Scientist: The target is an ASCH domain-containing protein from an unclassified Desulfovibrio: MNRFDSPVLISVKPHFSQLIADGKKTVELRKKIPANLIGRMVYIYSTRPDAKIIGFFEVKAVEYLPIEDLWLRVRAVACMNENDFFSYYSKKTTGYAIFFQEFVSLKKPISLCTLRKRKPGFIPPQNYHYINPDELLKGESPKLSL

The starting minibinder is: DDDDRDAEDAMAVFMILHGLYKNGVSPTRAARLANRIVDDETSARERARYKRELKAFFRDHGLEMLDYYVDRR

The predicted pose of the binder on its target:
Amino acid sequence: MNRFDSPVLISVKPHFSQLIADGKKTVELRKKIPANLIGRMVYIYSTRPDAKIIGFFEVKAVEYLPIEDLWLRVRAVACMNENDFFSYYSKKTTGYAIFFQEFVSLKKPISLCTLRKRKPGFIPPQNYHYINPDELLKGESPKLSL
Amino acid sequence: DDDDRDAEDAMAVFMILHGLYKNGVSPTRAARLANRIVDDETSARERARYKRELKAFFRDHGLEMLDYYVDRR
Repeated sequence: MNRFDSPVLISVKPHFSQLIADGKKTVELRKKIPANLIGRMVYIYSTRPDAKIIGFFEVKAVEYLPIEDLWLRVRAVACMNENDFFSYYSKKTTGYAIFFQEFVSLKKPISLCTLRKRKPGFIPPQNYHYINPDELLKGESPKLSL
Repeated sequence: DDDDRDAEDAMAVFMILHGLYKNGVSPTRAARLANRIVDDETSARERARYKRELKAFFRDHGLEMLDYYVDRR
């Protein structure tokens, strides 16, 4: 699977999504990730009250580490206090760090309302899911052939 | 109305960006081009230039269907 197949969509709380958009947070921490993430475009859905896709990053690297090593690896750029980090991983021995260099903001964020107009029944991801641009084209718009 | 226009602009940016990125344009450049099309601060002359550039790129890559989104503004 190459980096151009399907973008991934993840949900991020507004506090953290803003830190990413400000360039302060350059890592996303997960317990579970999709396969073949390196080089893939990852869109951020900023959860309520924002409720919109705000932009994307391209995954630079993924590291899988024991939790204590992971903390030392990410603490400078995770924008997360130590207690919250270890609480997040309290039932895990290892975790994933998704590194990216640059977040790219959309000039026009895509609201949940807009997403549901284009894809009835759209539910923001609890973990992640793939975006199919053709599904968002439903209606009178031409399809994007791949 | 303005809400519908914003939604259509958002979809146009998304589709233009995706088309550029899938064909090798760096994320930063792709976003700049897509964002400038819907940016109210882009002058009519600049917008026309960006539209010509995008249409030429899409024609060269067999993506003329995306002209639909380029012509939103």

All structures and binding effects here are computed predictions, with no measurement behind them.

What does p.Glu41Arg do in the first round?

Colleague: It is predicted to bind worse, so the starting design remains the template. Glu41, in a binder loop, has no lasting contact with the target. Arginine brings a positive charge near the target's Lys107, and repulsion may explain the loss.

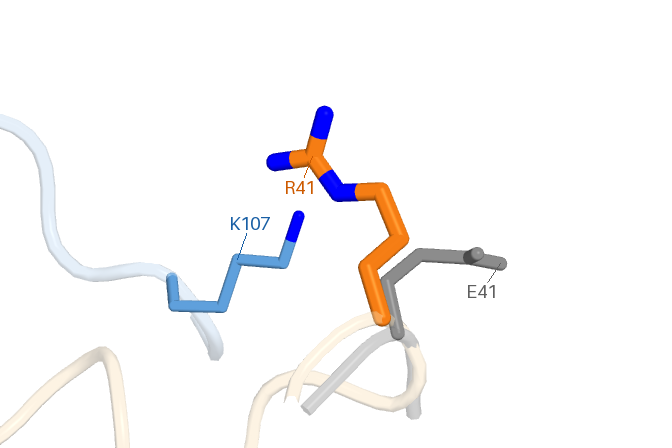
The p.Glu41Arg change beside target Lys107, with the old side chain gray, the new one orange and target residues blue. The close-ups each come from a single predicted structure, whose polar contacts are dashed; the text counts only contacts that most of the models share.

Scientist: What about p.Leu17Lys, in helix 1?

Colleague: That scores far below the template and is dropped. Leu17 rests against the target's Tyr43 and Phe56, whereas the lysine variant cannot be placed reliably. Burying a charge against those aromatic rings is probably costly.

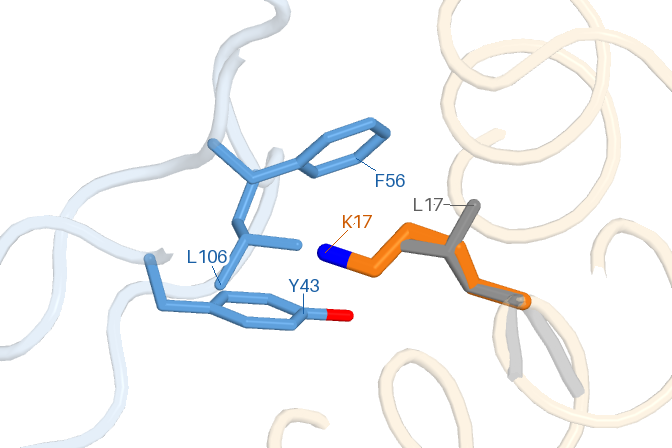
The p.Leu17Lys change overlaid on the template's pose, with target Tyr43, Phe56 and Leu106.

Scientist: And p.Phe14Tyr/p.Leu17His/p.Tyr21Leu, along the same helix?

Colleague: The set is computed to be strongly unfavorable and is not kept. In the template, Phe14 sits among the target's Tyr43, Ile110, Pro133 and Leu136, Leu17 meets its aromatic pair, and Tyr21 touches its Phe4 and Met41. The variant has no dependable pose. Added polarity may suit this hydrophobic surface poorly, but no single change can be blamed.

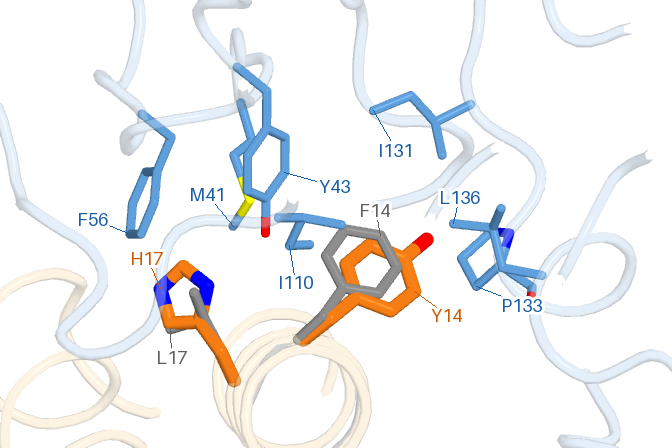
The p.Phe14Tyr/p.Leu17His changes overlaid on the template's pose, with target residues including Tyr43, Phe56 and Ile110.

Scientist: How does p.Met65Arg fare, in helix 4?

Colleague: It is predicted to bind far better and becomes the template. Met65 lies against the target's Leu144, while arginine only grazes its Pro142, and binder Tyr69 loses contact with target Leu137. These contacts do not explain the gain.

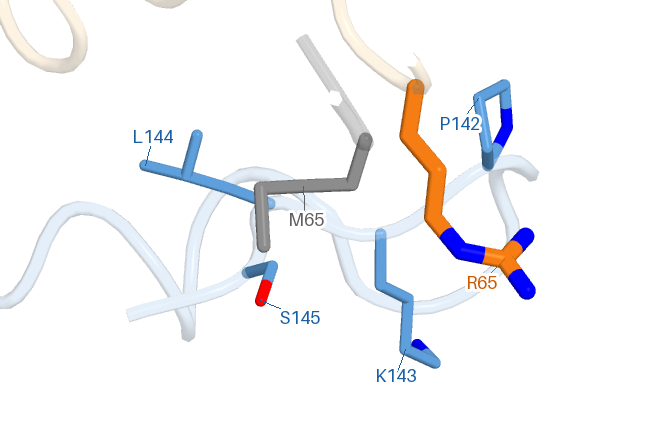
The p.Met65Arg change with target Pro142, Lys143, Leu144 and Ser145.

Scientist: What comes of p.Arg32Tyr/p.Glu41Arg/p.Tyr69Phe?

Colleague: It scores above the template, and all three are carried forward. In helix 2, Arg32 has no steady partner, but tyrosine hydrogen-bonds to the target's Glu102 and leans on its Val104. In helix 4, Tyr69 only brushes target Glu140 and Pro142, while phenylalanine settles against target Leu144 and Leu146, a natural hydrophobic match. Either could help, though neither is isolated. Binder Arg41, unfavorable alone earlier, again sits near target Lys107.

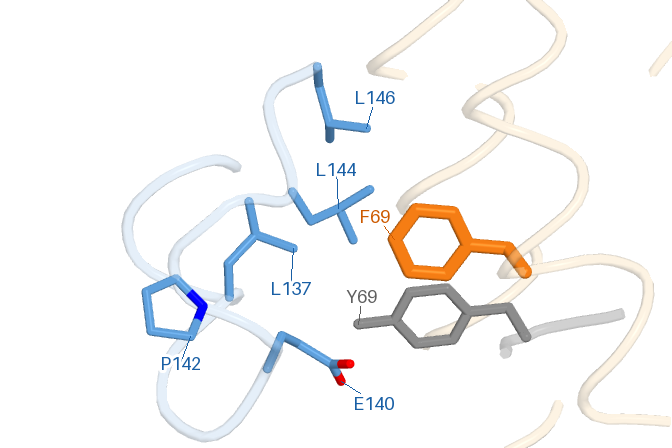
The p.Tyr69Phe change with target Leu137, Glu140, Pro142, Leu144 and Leu146.

Scientist: What does p.Asn35His do in helix 2?

Colleague: The variant is predicted to bind far more weakly and is set aside. Asn35 hydrogen-bonds to the target's backbone at Ser105 and Lys107 and nestles against its Leu106 and Lys107. With histidine, no trustworthy pose emerges. The bulkier ring probably cannot reproduce the amide's bonding geometry.

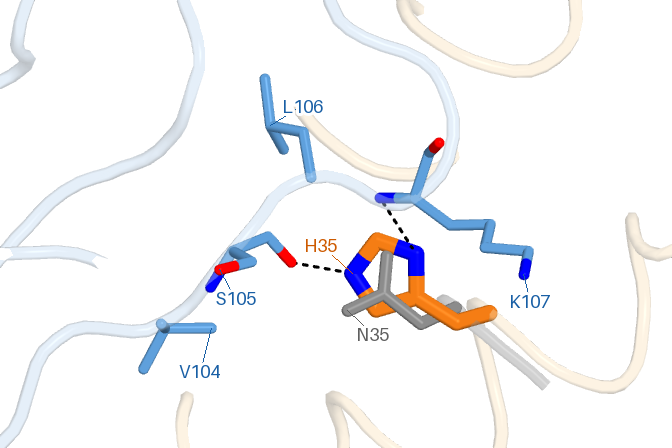
The p.Asn35His change with target Val104, Ser105, Leu106 and Lys107.

Scientist: And p.Lys22Met, in helix 1?

Colleague: It scores about level, so the template stays. Lys22 forms a salt bridge with the target's Asp134 and touches its Leu146, while methionine only skims the target's N-terminal stretch and Leu144. New salt bridges from binder Glu8 to target Arg118 and Lys138 may offset the loss.

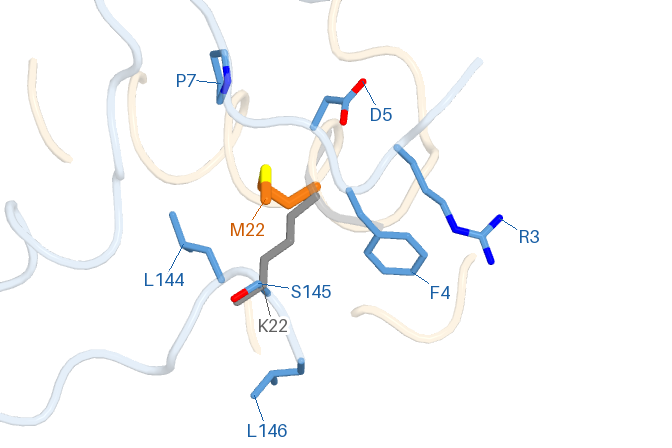
The p.Lys22Met change with target residues including Phe4, Pro7, Leu144 and Leu146.

Scientist: How does the round with p.Phe14Tyr/p.Lys22Arg/p.Val38Ser go?

Colleague: That combination is predicted to bind much worse and is discarded. In the template, Phe14 occupies its hydrophobic patch, Lys22 pairs with target Asp134, and Val38 in helix 2 touches target Lys107 while its backbone hydrogen-bonds to target Lys108. The variant's placement is too uncertain to read contacts from. Tyrosine at 14 appears in both sets that lose their pose, so its hydroxyl is suspect, but it is never tried alone.

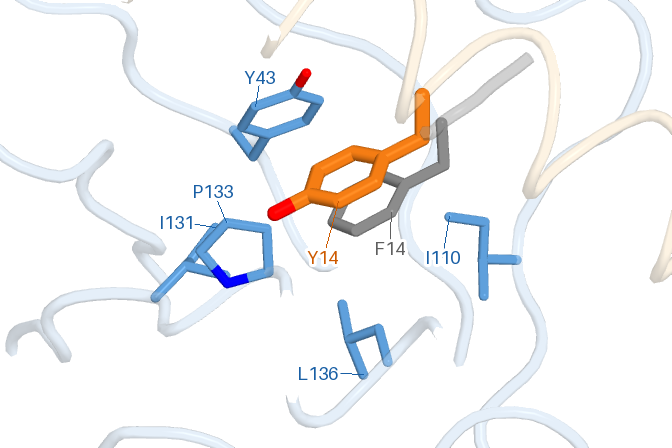
The p.Phe14Tyr change with target Tyr43, Ile110, Ile131, Pro133 and Leu136.

Scientist: What about p.Arg72Met, in helix 4?

Colleague: It is computed to be roughly neutral and is not adopted. Arg72 makes a salt bridge with the target's Glu140, and methionine finds no regular partner. That bridge seems to contribute little.

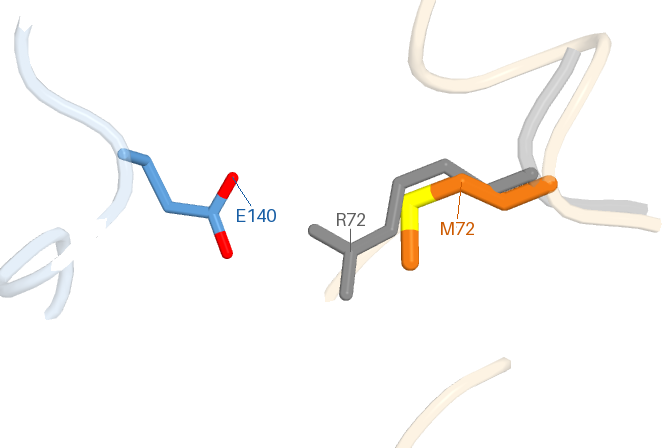
The p.Arg72Met change with target Glu140.

Scientist: And p.His18Thr, in helix 1?

Colleague: This design is predicted to bind more tightly and takes over as the template. His18 lies against the target's Pro133 and Leu146. Threonine keeps Pro133, reaches target Pro7 and hydrogen-bonds to target Tyr43, so a small polar side chain may fit better here. Other contacts shift too, including a new salt bridge from binder Glu8 to target Arg118.

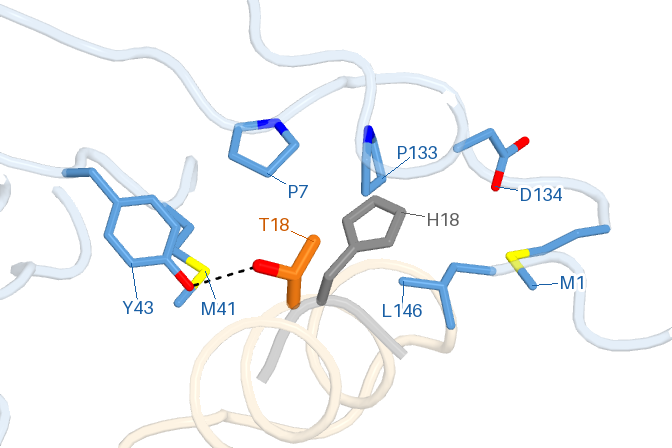
The p.His18Thr change with target residues including Pro7, Tyr43, Pro133 and Leu146.

Scientist: What happens with p.Gly24Gln, in the loop after helix 1?

Colleague: Predicted binding is about the same, and glycine stays. It makes only glancing contact with the target's Arg3, and glutamine holds on to nothing, so the added side chain apparently goes unused.

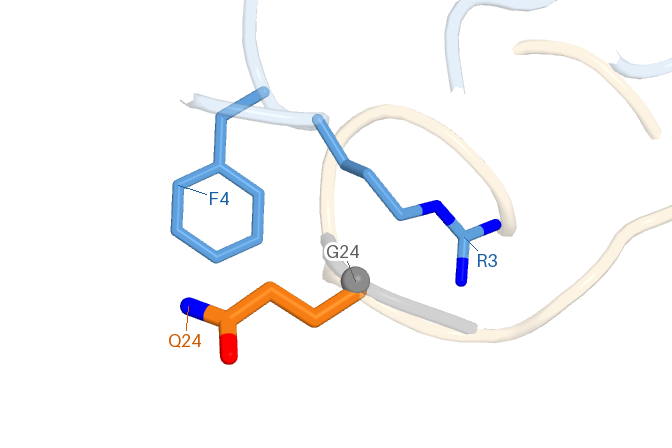
The p.Gly24Gln change with target Arg3 and Phe4.

Scientist: How about p.Thr28Ile, in helix 2?

Colleague: It scores alongside the template and is not kept. Thr28 hydrogen-bonds to the target's Glu58 and touches its Val104. Isoleucine gives up the bond but lies across target Phe56, Glu58 and Val104, plausibly an even trade.

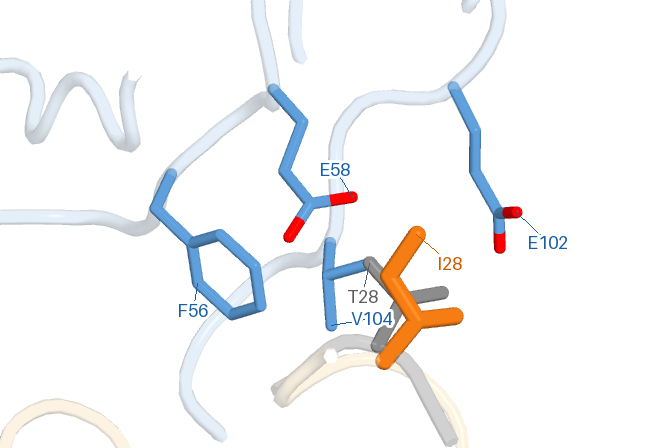
The p.Thr28Ile change with target Phe56, Glu58, Glu102 and Val104.

Scientist: And p.Lys22Ser/p.Pro27Tyr/p.Asp39Gln?

Colleague: Together they are computed to be unfavorable, so the template stands. Ser22 loses the lysine's contacts with target Pro133 and Leu146. In helix 2, Tyr27 keeps the proline's contact with target Phe56 and hydrogen-bonds to its Glu58, but leaves its Met41. In the following loop, Gln39 still touches target Lys107 without the aspartate's salt bridge. Losing that charge pair may matter, though the effects cannot be separated.

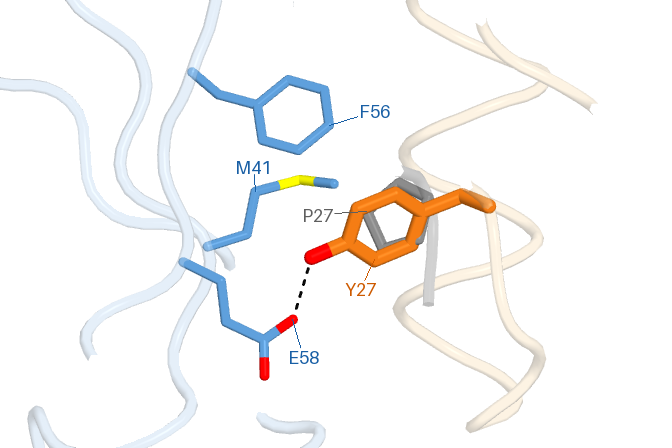
The p.Pro27Tyr change with target Met41, Phe56 and Glu58.

Scientist: What does p.Met11Leu do in helix 1?

Colleague: It is predicted to bind about equally well, and methionine is retained. Met11 contacts the target's Ile110, Thr114, Arg118 and Leu136. Leucine keeps all but Leu136, while binder Phe14 picks up target Pro133. Another hydrophobic side chain seems to serve.

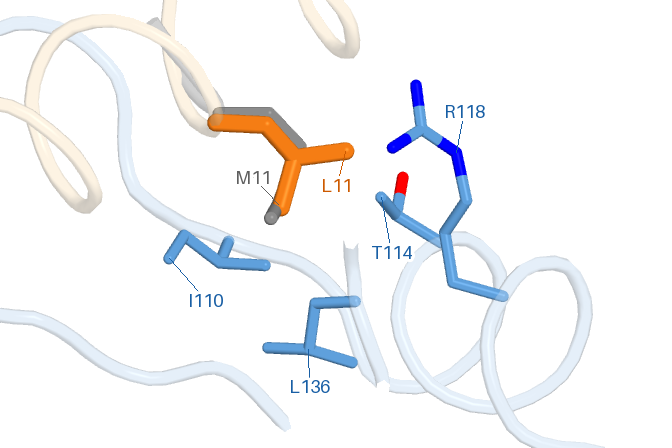
The p.Met11Leu change with target Ile110, Thr114, Arg118 and Leu136.

Scientist: And p.Met11Ile?

Colleague: That also scores level, leaving the template as it is. Isoleucine preserves all of methionine's partners, including target Leu136. The two rounds suggest that this site accepts aliphatic side chains of different shapes.

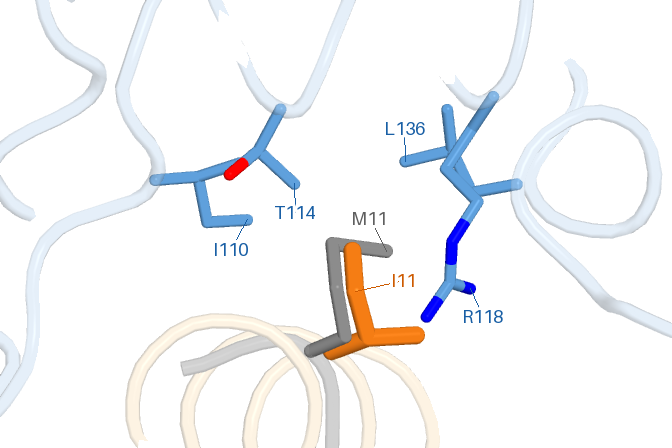
The p.Met11Ile change with target Ile110, Thr114, Arg118 and Leu136.

Scientist: What about p.Asp4Trp, early in helix 1?

Colleague: The computed effect is negligible, and the change is left out. Asp4 scarcely reaches the target's Lys117, and tryptophan forms no stable contact. The position is probably too peripheral for a large ring to help.

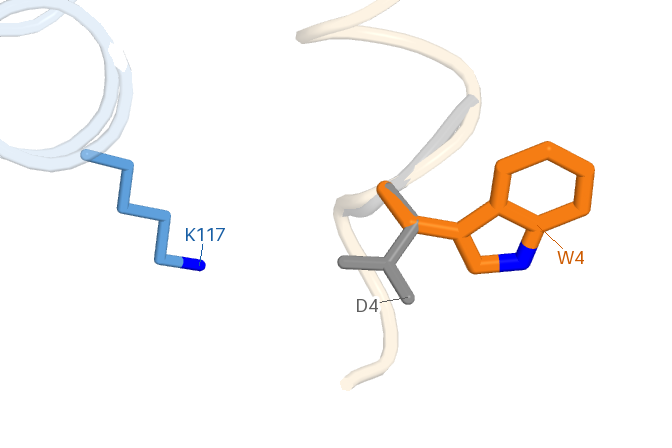
The p.Asp4Trp change with target Lys117.

Scientist: How does p.Phe14Pro/p.Thr28Ile/p.Tyr68Gln fare?

Colleague: It scores far below the template and is rejected. The pose shifts, and Pro14 keeps target Tyr43 and Ile110 but loses its Ile131 and Leu136. In helix 4, Tyr68 hydrogen-bonds to the target's Glu140 backbone and touches its Ser141 and Leu144, whereas glutamine merely brushes its Pro142. Ile28 again loses the bond to target Glu58, but is neutral alone. Proline is a likely cause, since it removes the aromatic ring and tends to disrupt helices, though Gln68 may contribute.

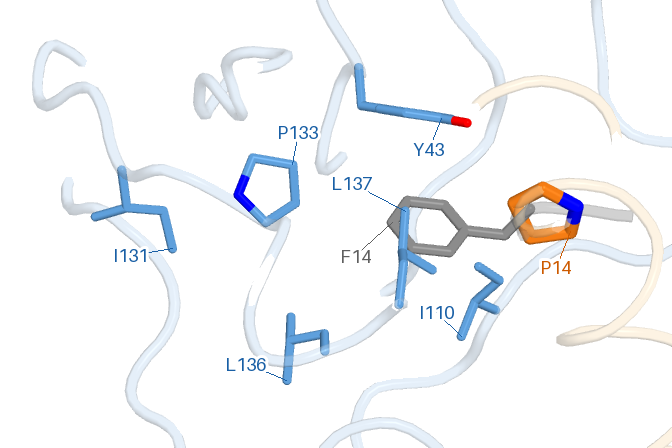
The p.Phe14Pro change with target residues including Tyr43, Ile110, Ile131 and Leu136.

Scientist: Which design is best overall?

Colleague: The one carrying p.His18Thr/p.Arg32Tyr/p.Glu41Arg/p.Met65Arg/p.Tyr69Phe. It is predicted to bind far better than the start, with a confidently modelled interface. Its sequence is: DDDDRDAEDAMAVFMILTGLYKNGVSPTRAAYLANRIVDDRTSARERARYKRELKAFFRDHGLERLDYFVDRR

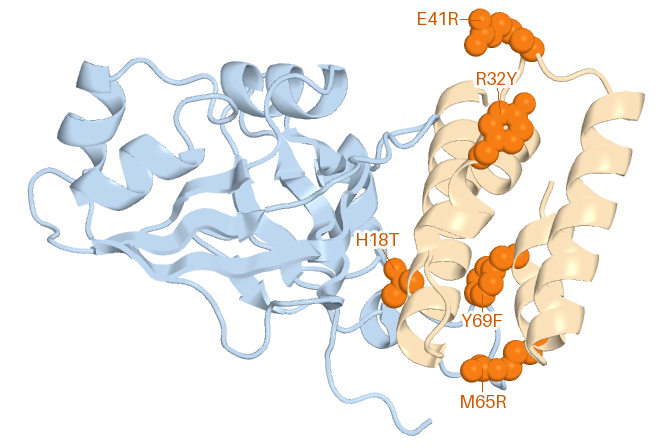
The whole final complex, with the target pale blue, the binder pale orange and side chains that differ from the start as orange spheres.

Scientist: What does this target want from a binder?

Colleague: The predictions favor a hydrophobic face on helix 1, with methionine, leucine or isoleucine at 11, and Phe14 and Leu17 over the target's Tyr43, Phe56, Ile110 and Leu136. Beside them, they prefer threonine to histidine at 18, where it hydrogen-bonds to target Tyr43. From helix 2 and its following loop, they favor Asn35 bonded to the target's backbone and perhaps Asp39 paired with target Lys107.

In helix 4, arginine at 65 brings the largest predicted gain. The reason is unclear, although in the final design it touches target Leu144 and bonds to the backbone of target Ser145. Binder Phe69 and Tyr32 have support only as part of a group, while positions 4, 22, 24, 28 and 72 tolerate the single changes tried.

The predictions argue against lysine at 17, histidine at 35 and, more tentatively, tyrosine or proline at 14. They also disfavor added positive charge near target Lys107, even though binder Arg41 remains in the final design.